# Side-chain substitutions in a nanobody designed against CutA

The target was the bacterial divalent-cation tolerance protein CutA: MSHSTRMLFCTCGDEQEASALAHYLIEEKLAACVNIIPKVQSVYEWNGKVESDTELLLIIKTSKLKLQSLKDAIKQKHSYDSPELISFKIDDGLPEYLSWIEAQTK

The starting nanobody (VHH) had 122 residues: DVQLVESGGGLVQPGGSLRLSCAASGRRLGRAALGWFRQAPGKEREFIGAILVAYDETYYALSEKGRFTISRDNSKNTLYLQMNSLRPEDTAVYYCAAQAKYFRGLSDFNYWGQGTLVTVSS

The two are predicted to dock like this:
Amino acid sequence: MSHSTRMLFCTCGDEQEASALAHYLIEEKLAACVNIIPKVQSVYEWNGKVESDTELLLIIKTSKLKLQSLKDAIKQKHSYDSPELISFKIDDGLPEYLSWIEAQTK
Amino acid sequence: DVQLVESGGGLVQPGGSLRLSCAASGRRLGRAALGWFRQAPGKEREFIGAILVAYDETYYALSEKGRFTISRDNSKNTLYLQMNSLRPEDTAVYYCAAQAKYFRGLSDFNYWGQGTLVTVSS
Repeated sequence: MSHSTRMLFCTCGDEQEASALAHYLIEEKLAACVNIIPKVQSVYEWNGKVESDTELLLIIKTSKLKLQSLKDAIKQKHSYDSPELISFKIDDGLPEYLSWIEAQTK
Repeated sequence: DVQLVESGGGLVQPGGSLRLSCAASGRRLGRAALGWFRQAPGKEREFIGAILVAYDETYYALSEKGRFTISRDNSKNTLYLQMNSLRPEDTAVYYCAAQAKYFRGLSDFNYWGQGTLVTVSS
């Protein structure tokens, strides 16, 4: 179809911020839907040591038109200086759902 | 660095009201959580509530019964705790605290004020 929808992963360090950020993105029409997955274990190397943290994962659905504004808003709002924020092109899905994503982020 | 200074504590009668202030300064407060805690003699420090500065959103401990309200002024450097219908059980030292993250991972609130004493007594 002609849809230009995107899915993004973003992590937050606590539940209050994850909820506040998700609501902000919806209210500002920067995203159509945000899923919040609690208790994600993040494992990574930092300063030569493997670290493990518990975080929350936001799965954000938006349109290509709002992608840059969404990234800018998260960078401005997020409590981390360098938050995890990566985007994926949505290849296919139910047409009504993809159209709804675009309508919510026009 | 984050610096926090509380004020407004004192003696108040049961049923009364009191407004505490916290002057906050430091880098990165615009993306911080600012909160209120209290500690009664011989008890553990108790979370009251906080505000997420970037979102201007408040949240409260599950045990909070709606008598306390957290707010911030327009200049964005002062956090308030409005306490109504005060009871003797509210007698404690009240602390302002901040949680300012710089990269991934964060311990709880990292910066603390000196505290202000609130005594509720008839």

The site on CutA combined helical residues (Q16, E17, A20, L21, Y24 and K75 to K77), strand residues (T11, S42, Y44, W46, D53 and E55) and loops (G13, D14, H78 to S82 and E84). Numbering runs sequentially along each chain and follows no antibody scheme.

All structures were computed, and calculation rather than experiment decided whether a change strengthened, weakened or maintained binding. Substitutions were always made in the nanobody, and each variant was compared with the parent sequence, the best design up to that point. The starting design could not be placed reliably on CutA.

## 1. Y55H and R104K

Y55H in CDR2 with R104K in CDR3 scored below the parent sequence. The substitutions shrank an aromatic ring and exchanged a guanidinium for an amine, but neither design had a dependable pose from which to explain the result.

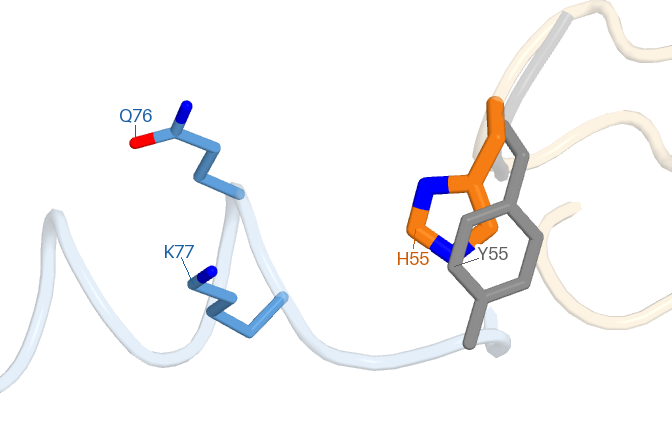
Y55H near CutA Q76 and K77, with the old binder laid onto the new pose, the old side chain gray, the new one orange and target residues blue. Dashes in these pictures mark polar contacts in a single prediction; the text follows the consensus of the predictions, so the two can differ.

## 2. R31F and Y59R

R31F in CDR1 and Y59R in CDR2 came out behind in the prediction. One loop traded a positive charge for a ring and the other did the reverse. Placement remained uncertain, leaving no contacts to interpret.

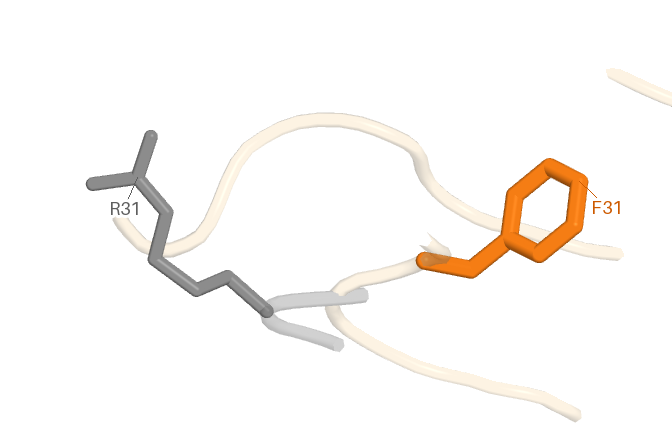
R31F, with the old binder laid onto the new pose and no target residue near enough to draw.

## 3. R31K and K101R

The calculation favored R31K in CDR1 with K101R in CDR3, and both were carried forward. The nanobody now adopted a well-defined pose. K31 hydrogen-bonded to the backbone of CutA K75 and H78 and lay against H78 and S79, where a helix runs into a loop and exposed carbonyls can accept an amine.

R101 formed salt bridges with target D14 and E17, hydrogen-bonded to S79 and rested on Y80. A guanidinium can span several partners more readily than lysine's amine, which may have helped, although the two substitutions were not tested apart.

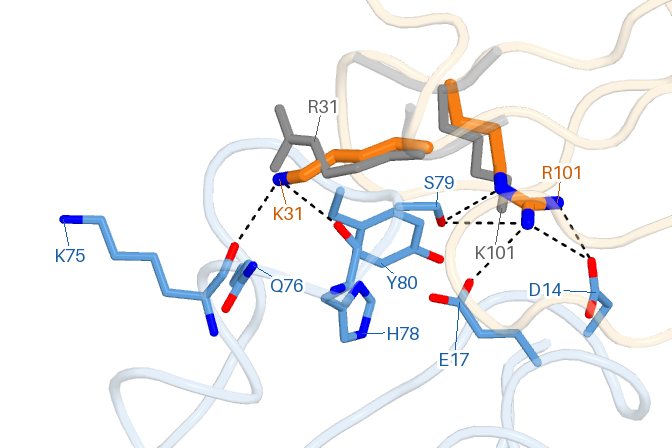
R31K and K101R with CutA D14, E17, K75, H78, S79 and Y80.

## 4. Y55W and G105W

With Y55W in CDR2 and G105W in CDR3, the variant scored far below the parent sequence. Y55 had nestled against CutA E17, A20, L21 and K77, hydrogen-bonding to E17 and the K77 backbone, while G105 had grazed target D53 and Y80. The pose became unreliable, perhaps because one or both indoles crowded the interface.

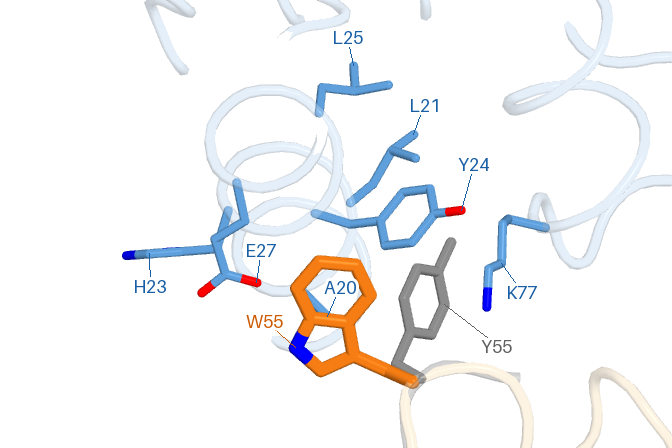
Y55W laid onto the earlier pose, near CutA A20, L21, Y24 and K77.

## 5. R104F and G105F

The neighboring substitutions R104F and G105F were strongly disfavored by the calculation. R104 had formed salt bridges with CutA E55 and E84, hydrogen-bonded to S42 and leaned on Y44 and Y80. Phenylalanine cannot pair with acids, so lost charge, added bulk at 105 or both could explain why no convincing pose remained.

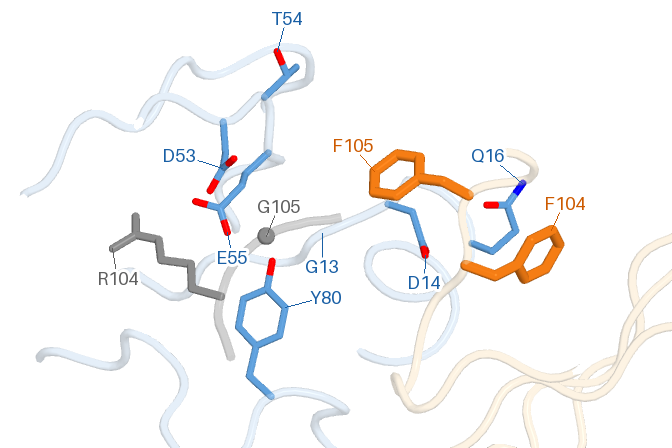
R104F and G105F laid onto the earlier pose, near CutA D14, D53, E55 and Y80.

## 6. Y55F and Y102N

The modelled interface deteriorated with Y55F in CDR2 and Y102N in CDR3. F55 sat against CutA A20, L21, Y24 and K77, but lacked the tyrosine's hydrogen bonds to E17 and K77. N102 preserved a main-chain hydrogen bond with target D81, while binder R104 lost its bond to target S42. The missing polar contacts may have contributed, but neither substitution could be singled out.

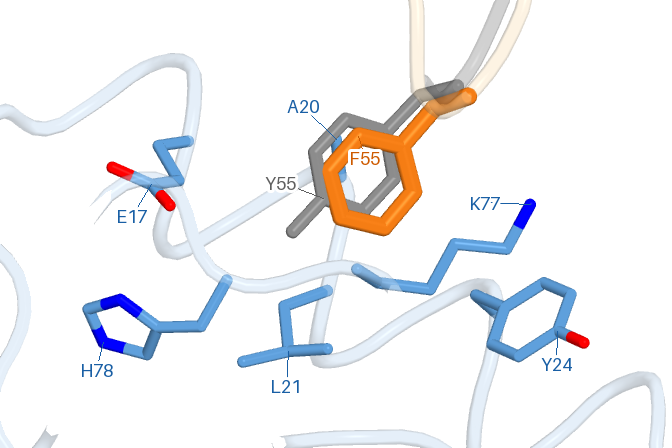
Y55F among CutA E17, A20, L21, Y24 and K77.

## 7. R28G and L52F

R28G in CDR1 with L52F in CDR2 came out far behind in the prediction. R28 had made a salt bridge with CutA D81 and a hydrogen bond to the S79 backbone, and L52 had rested on target Q16. The variant could not be positioned with confidence. Glycine removed the charge and phenylalanine demanded more room, and either might have been responsible.

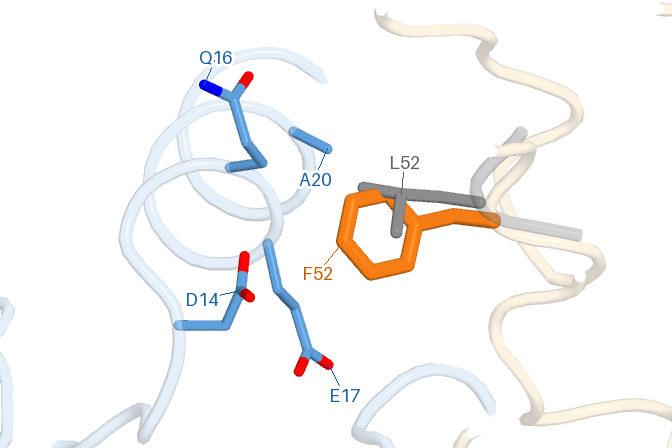
L52F beside CutA D14, Q16, E17 and A20.

## 8. Q99R and L106E

Q99R and L106E, both in CDR3, scored above the parent sequence and were retained. Q99 had only brushed CutA D14, whereas the longer, positive R99 formed a salt bridge with it. That is the most visible explanation, although position 106, which made no lasting target contact before or after, could have contributed indirectly.

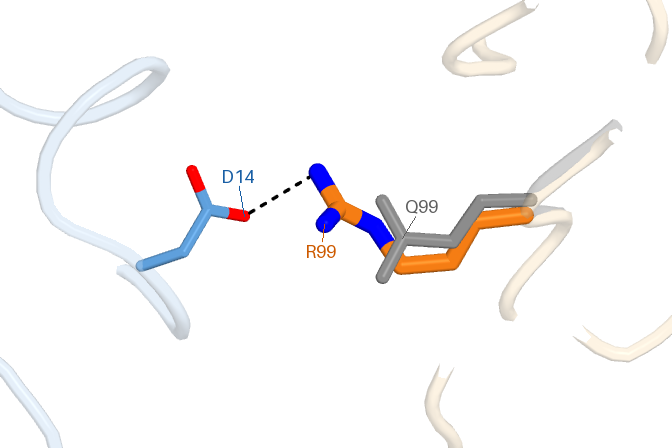
Q99R next to CutA D14.

## 9. R99Y and R104L

The modelled interface deteriorated sharply with R99Y and R104L. These removed the charges that had paired with CutA D14 on one hand and E55 and E84 on the other, along with the hydrogen bond from R104 to target T11. No reliable pose survived, consistent with these acids needing positive partners.

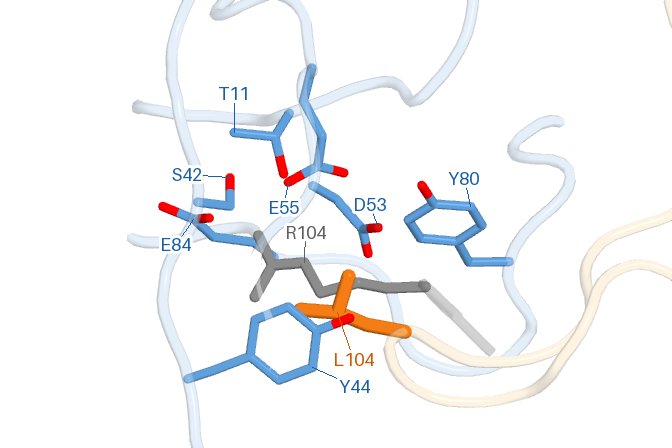
R104L among CutA T11, Y44, E55, Y80 and E84.

## 10. K31R and L52E

The reversion K31R, combined with L52E, scored far below the parent sequence. K31 had bonded to the backbone of CutA K75 and H78, L52 had lain against target Q16 and E17, and without them the pose was uncertain. Arginine may fit the helix end less well despite its equal charge, and a glutamate at 52 could be repelled by target E17.

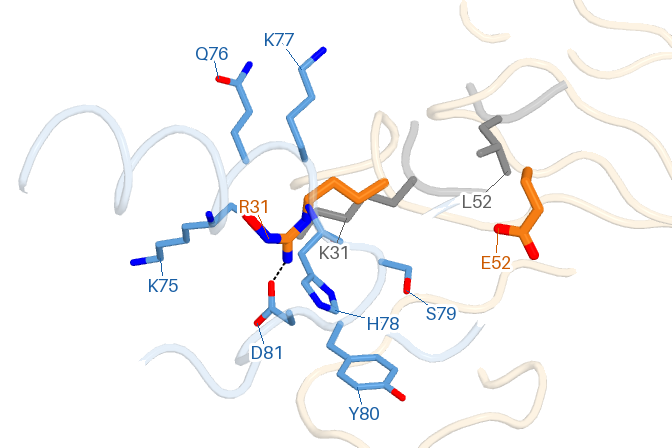
K31R and L52E, with CutA K75 through D81.

## 11. Y102N and F103L

Y102N with F103L in CDR3 came out about level in the prediction, so the parent sequence stayed. N102 lost the main-chain bond to CutA D81, and L103 gave up the phenylalanine's contact with target W46, only skimming Y80. Binder R104 also lost its bond to target T11. The contacts do not explain why these losses cost so little.

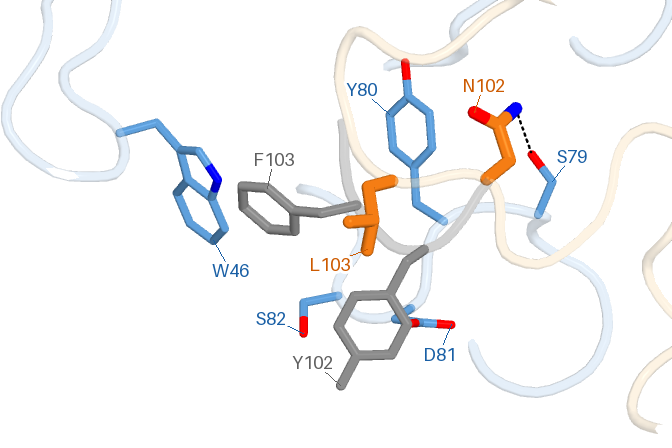
Y102N and F103L near CutA W46, Y80 and D81.

## 12. Y55F and F103S

Y55F and F103S scored about the same as the parent sequence and were not kept. F55 again lost both hydrogen bonds and reached CutA Y24. S103 still touched target W46, and binder K31 gained contact with target Q76. The Y55 hydroxyl therefore seemed dispensable here, which cautions against blaming it alone for variant 6.

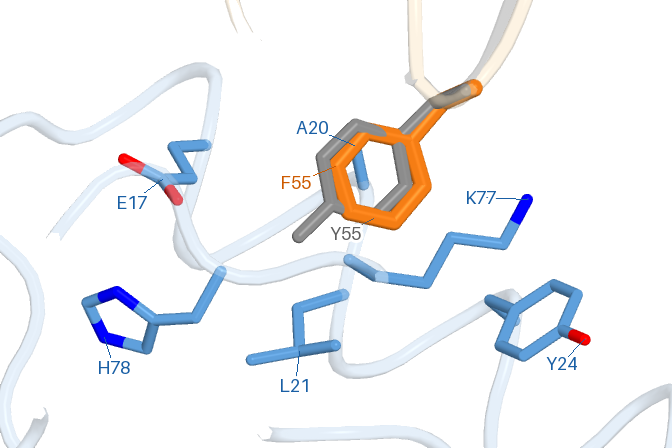
Y55F with CutA E17, A20, L21, Y24 and K77.

## 13. A100V and F103W

A100V and F103W in CDR3 came out far ahead in the prediction and entered the parent sequence. F103 had contacted only CutA W46, while the larger W103 lay against both Y44 and W46. Broader aromatic packing plausibly outweighed the loss of the main-chain bond between Y102 and target D81. V100, like the alanine, made no persistent target contact, but it may have helped shape the loop.

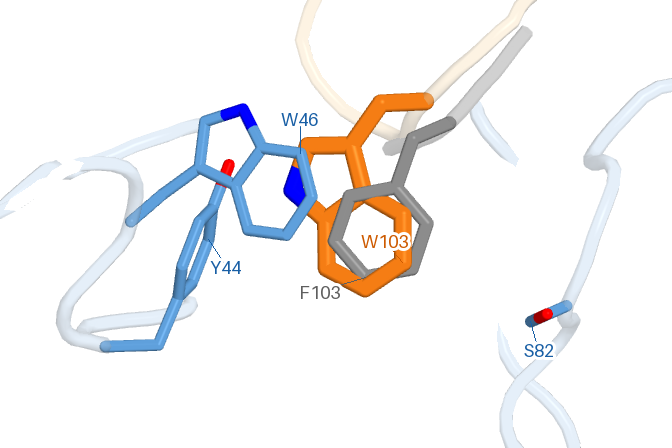
F103W with CutA Y44, W46 and S82.

## 14. L52Q and R104I

The calculation strongly disfavored L52Q with R104I. Glutamine put a polar group where leucine had met CutA Q16 and E17, and isoleucine could not replace the salt bridges to target E55 and E84. As in variants 5 and 9, a hydrophobic residue at 104 coincided with an ill-defined pose, though always alongside a second substitution.

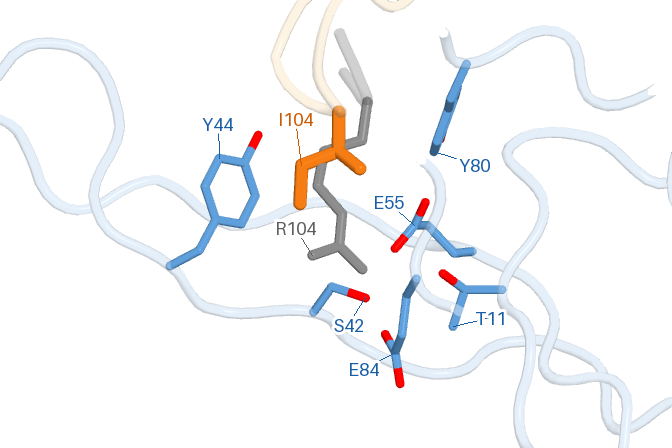
R104I among CutA Y44, E55, Y80 and E84.

## 15. R28S and Y102R

R28S with Y102R scored below the parent sequence. Serine gave up the salt bridge to CutA D81, while R102 gained both a salt bridge and a main-chain bond to that residue, which the tyrosine had hardly reached. Meanwhile, binder L52 and Y55 lost their contacts with target E17. Engaging the aspartate from CDR3 may have shifted the nanobody at the expense of CDR2.

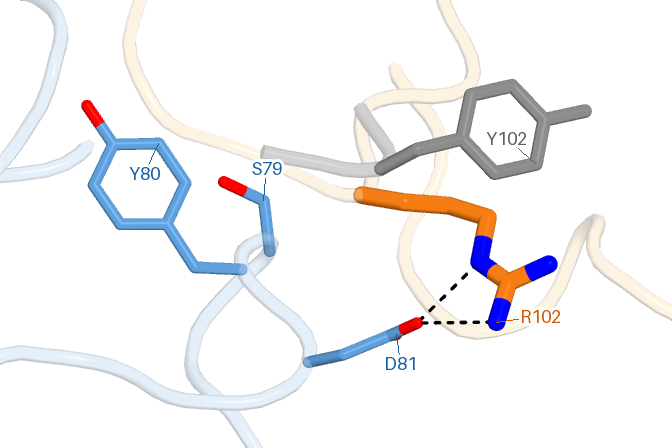
Y102R beside CutA S79, Y80 and D81.

## 16. Y59M and G105K

Y59M and G105K were disfavored by the calculation. Methionine preserved the contact with CutA Q16. K105 formed a salt bridge with target E51, where glycine had only grazed D53, and binder E57 reached target A20. However, W103 lost contact with target Y44, so the new ion pair may have come at the price of aromatic packing.

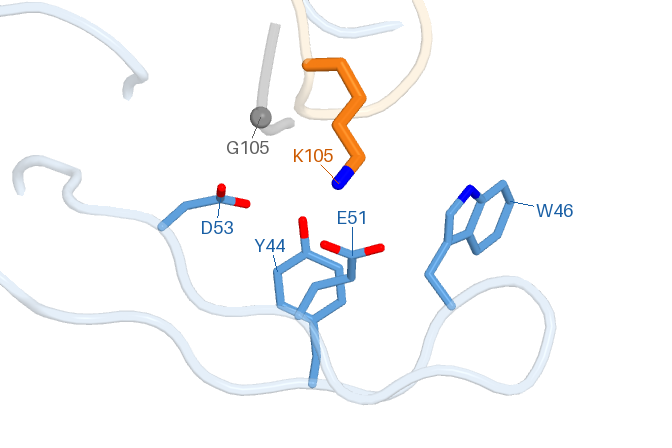
G105K near CutA Y44, W46, E51 and D53.

## 17. L52T and Y102N

With L52T and Y102N, the modelled interface deteriorated greatly. The shorter T52 no longer held contact with CutA Q16 and E17, and binder R101 left target G13, although binder E57 gained target A20. N102, like the tyrosine, scarcely met target D81. Since Y102N had been tolerated in variant 11, losing the leucine was the likelier cause.

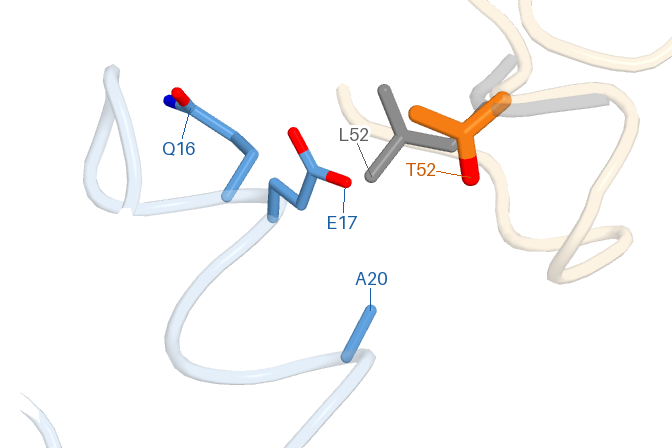
L52T beside CutA Q16, E17 and A20.

## 18. R28A and Y55W

R28A with Y55W scored far below the parent sequence. Alanine removed the salt bridge to CutA D81. W55 kept the tyrosine's packing and a hydrogen bond to target E17 and added Y24, but lost the bond to the K77 backbone. Binder E57 again touched target A20. The extra packing apparently failed to offset the polar losses.

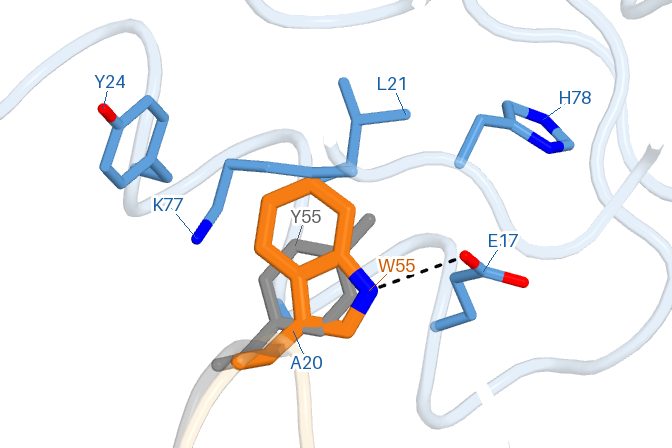
Y55W among CutA E17, A20, L21, Y24 and K77.

## 19. R28Y and G105R

R28Y and G105R came out behind in the prediction. Y28 made no sustained contact, forfeiting the salt bridge to CutA D81, while R105 replaced a glancing contact at target D53 with a salt bridge to E51. The result suggested that the two ion pairs were not interchangeable, or that replacing glycine carried its own cost.

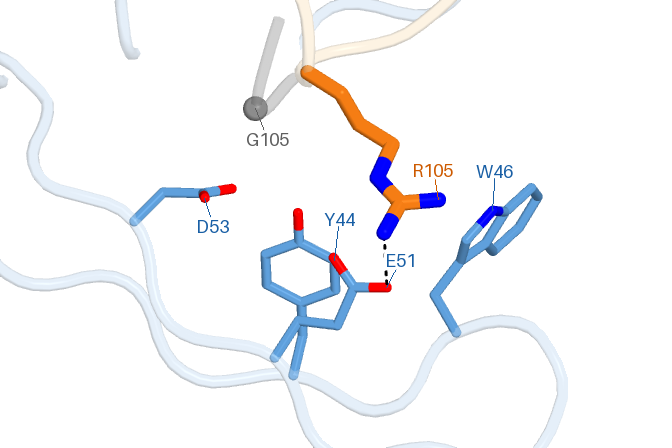
G105R near CutA Y44, W46, E51 and D53.

## What the predictions favor against CutA

The best design was variant 13, which carried R31K, Q99R, A100V, K101R, F103W and L106E. It scored far above the start and had a confidently predicted interface.

Its sequence was: DVQLVESGGGLVQPGGSLRLSCAASGRRLGKAALGWFRQAPGKEREFIGAILVAYDETYYALSEKGRFTISRDNSKNTLYLQMNSLRPEDTAVYYCAARVRYWRGESDFNYWGQGTLVTVSS

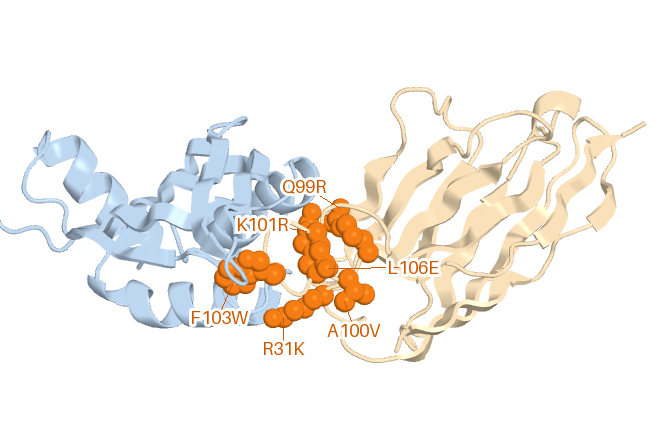
The final complex, with CutA pale blue, the nanobody pale orange and side chains that differ from the start as orange spheres.

Because substitutions came in pairs, the preferences at individual positions are inferences. The predictions chiefly favor arginines matched to particular CutA acids: binder R28 to target D81, R99 to D14, R101 to D14 and E17, and R104 to E55 and E84. At binder position 31 they favor lysine, directed at the target backbone where a helix ends.

Between these charges, they favor well-fitted hydrophobic and aromatic side chains: leucine at 52 against target Q16 and E17, tyrosine at 55 across target A20, L21 and K77, and tryptophan at 103 over target Y44 and W46. Phenylalanine at 55 and asparagine at 102 were each tolerated in one pairing.

The changes to avoid, by these predictions, are replacing R28, L52 or R104, enlarging position 55 to tryptophan, and putting a large side chain in place of G105. A new salt bridge was not enough to bring a variant out ahead when existing contacts were lost with it.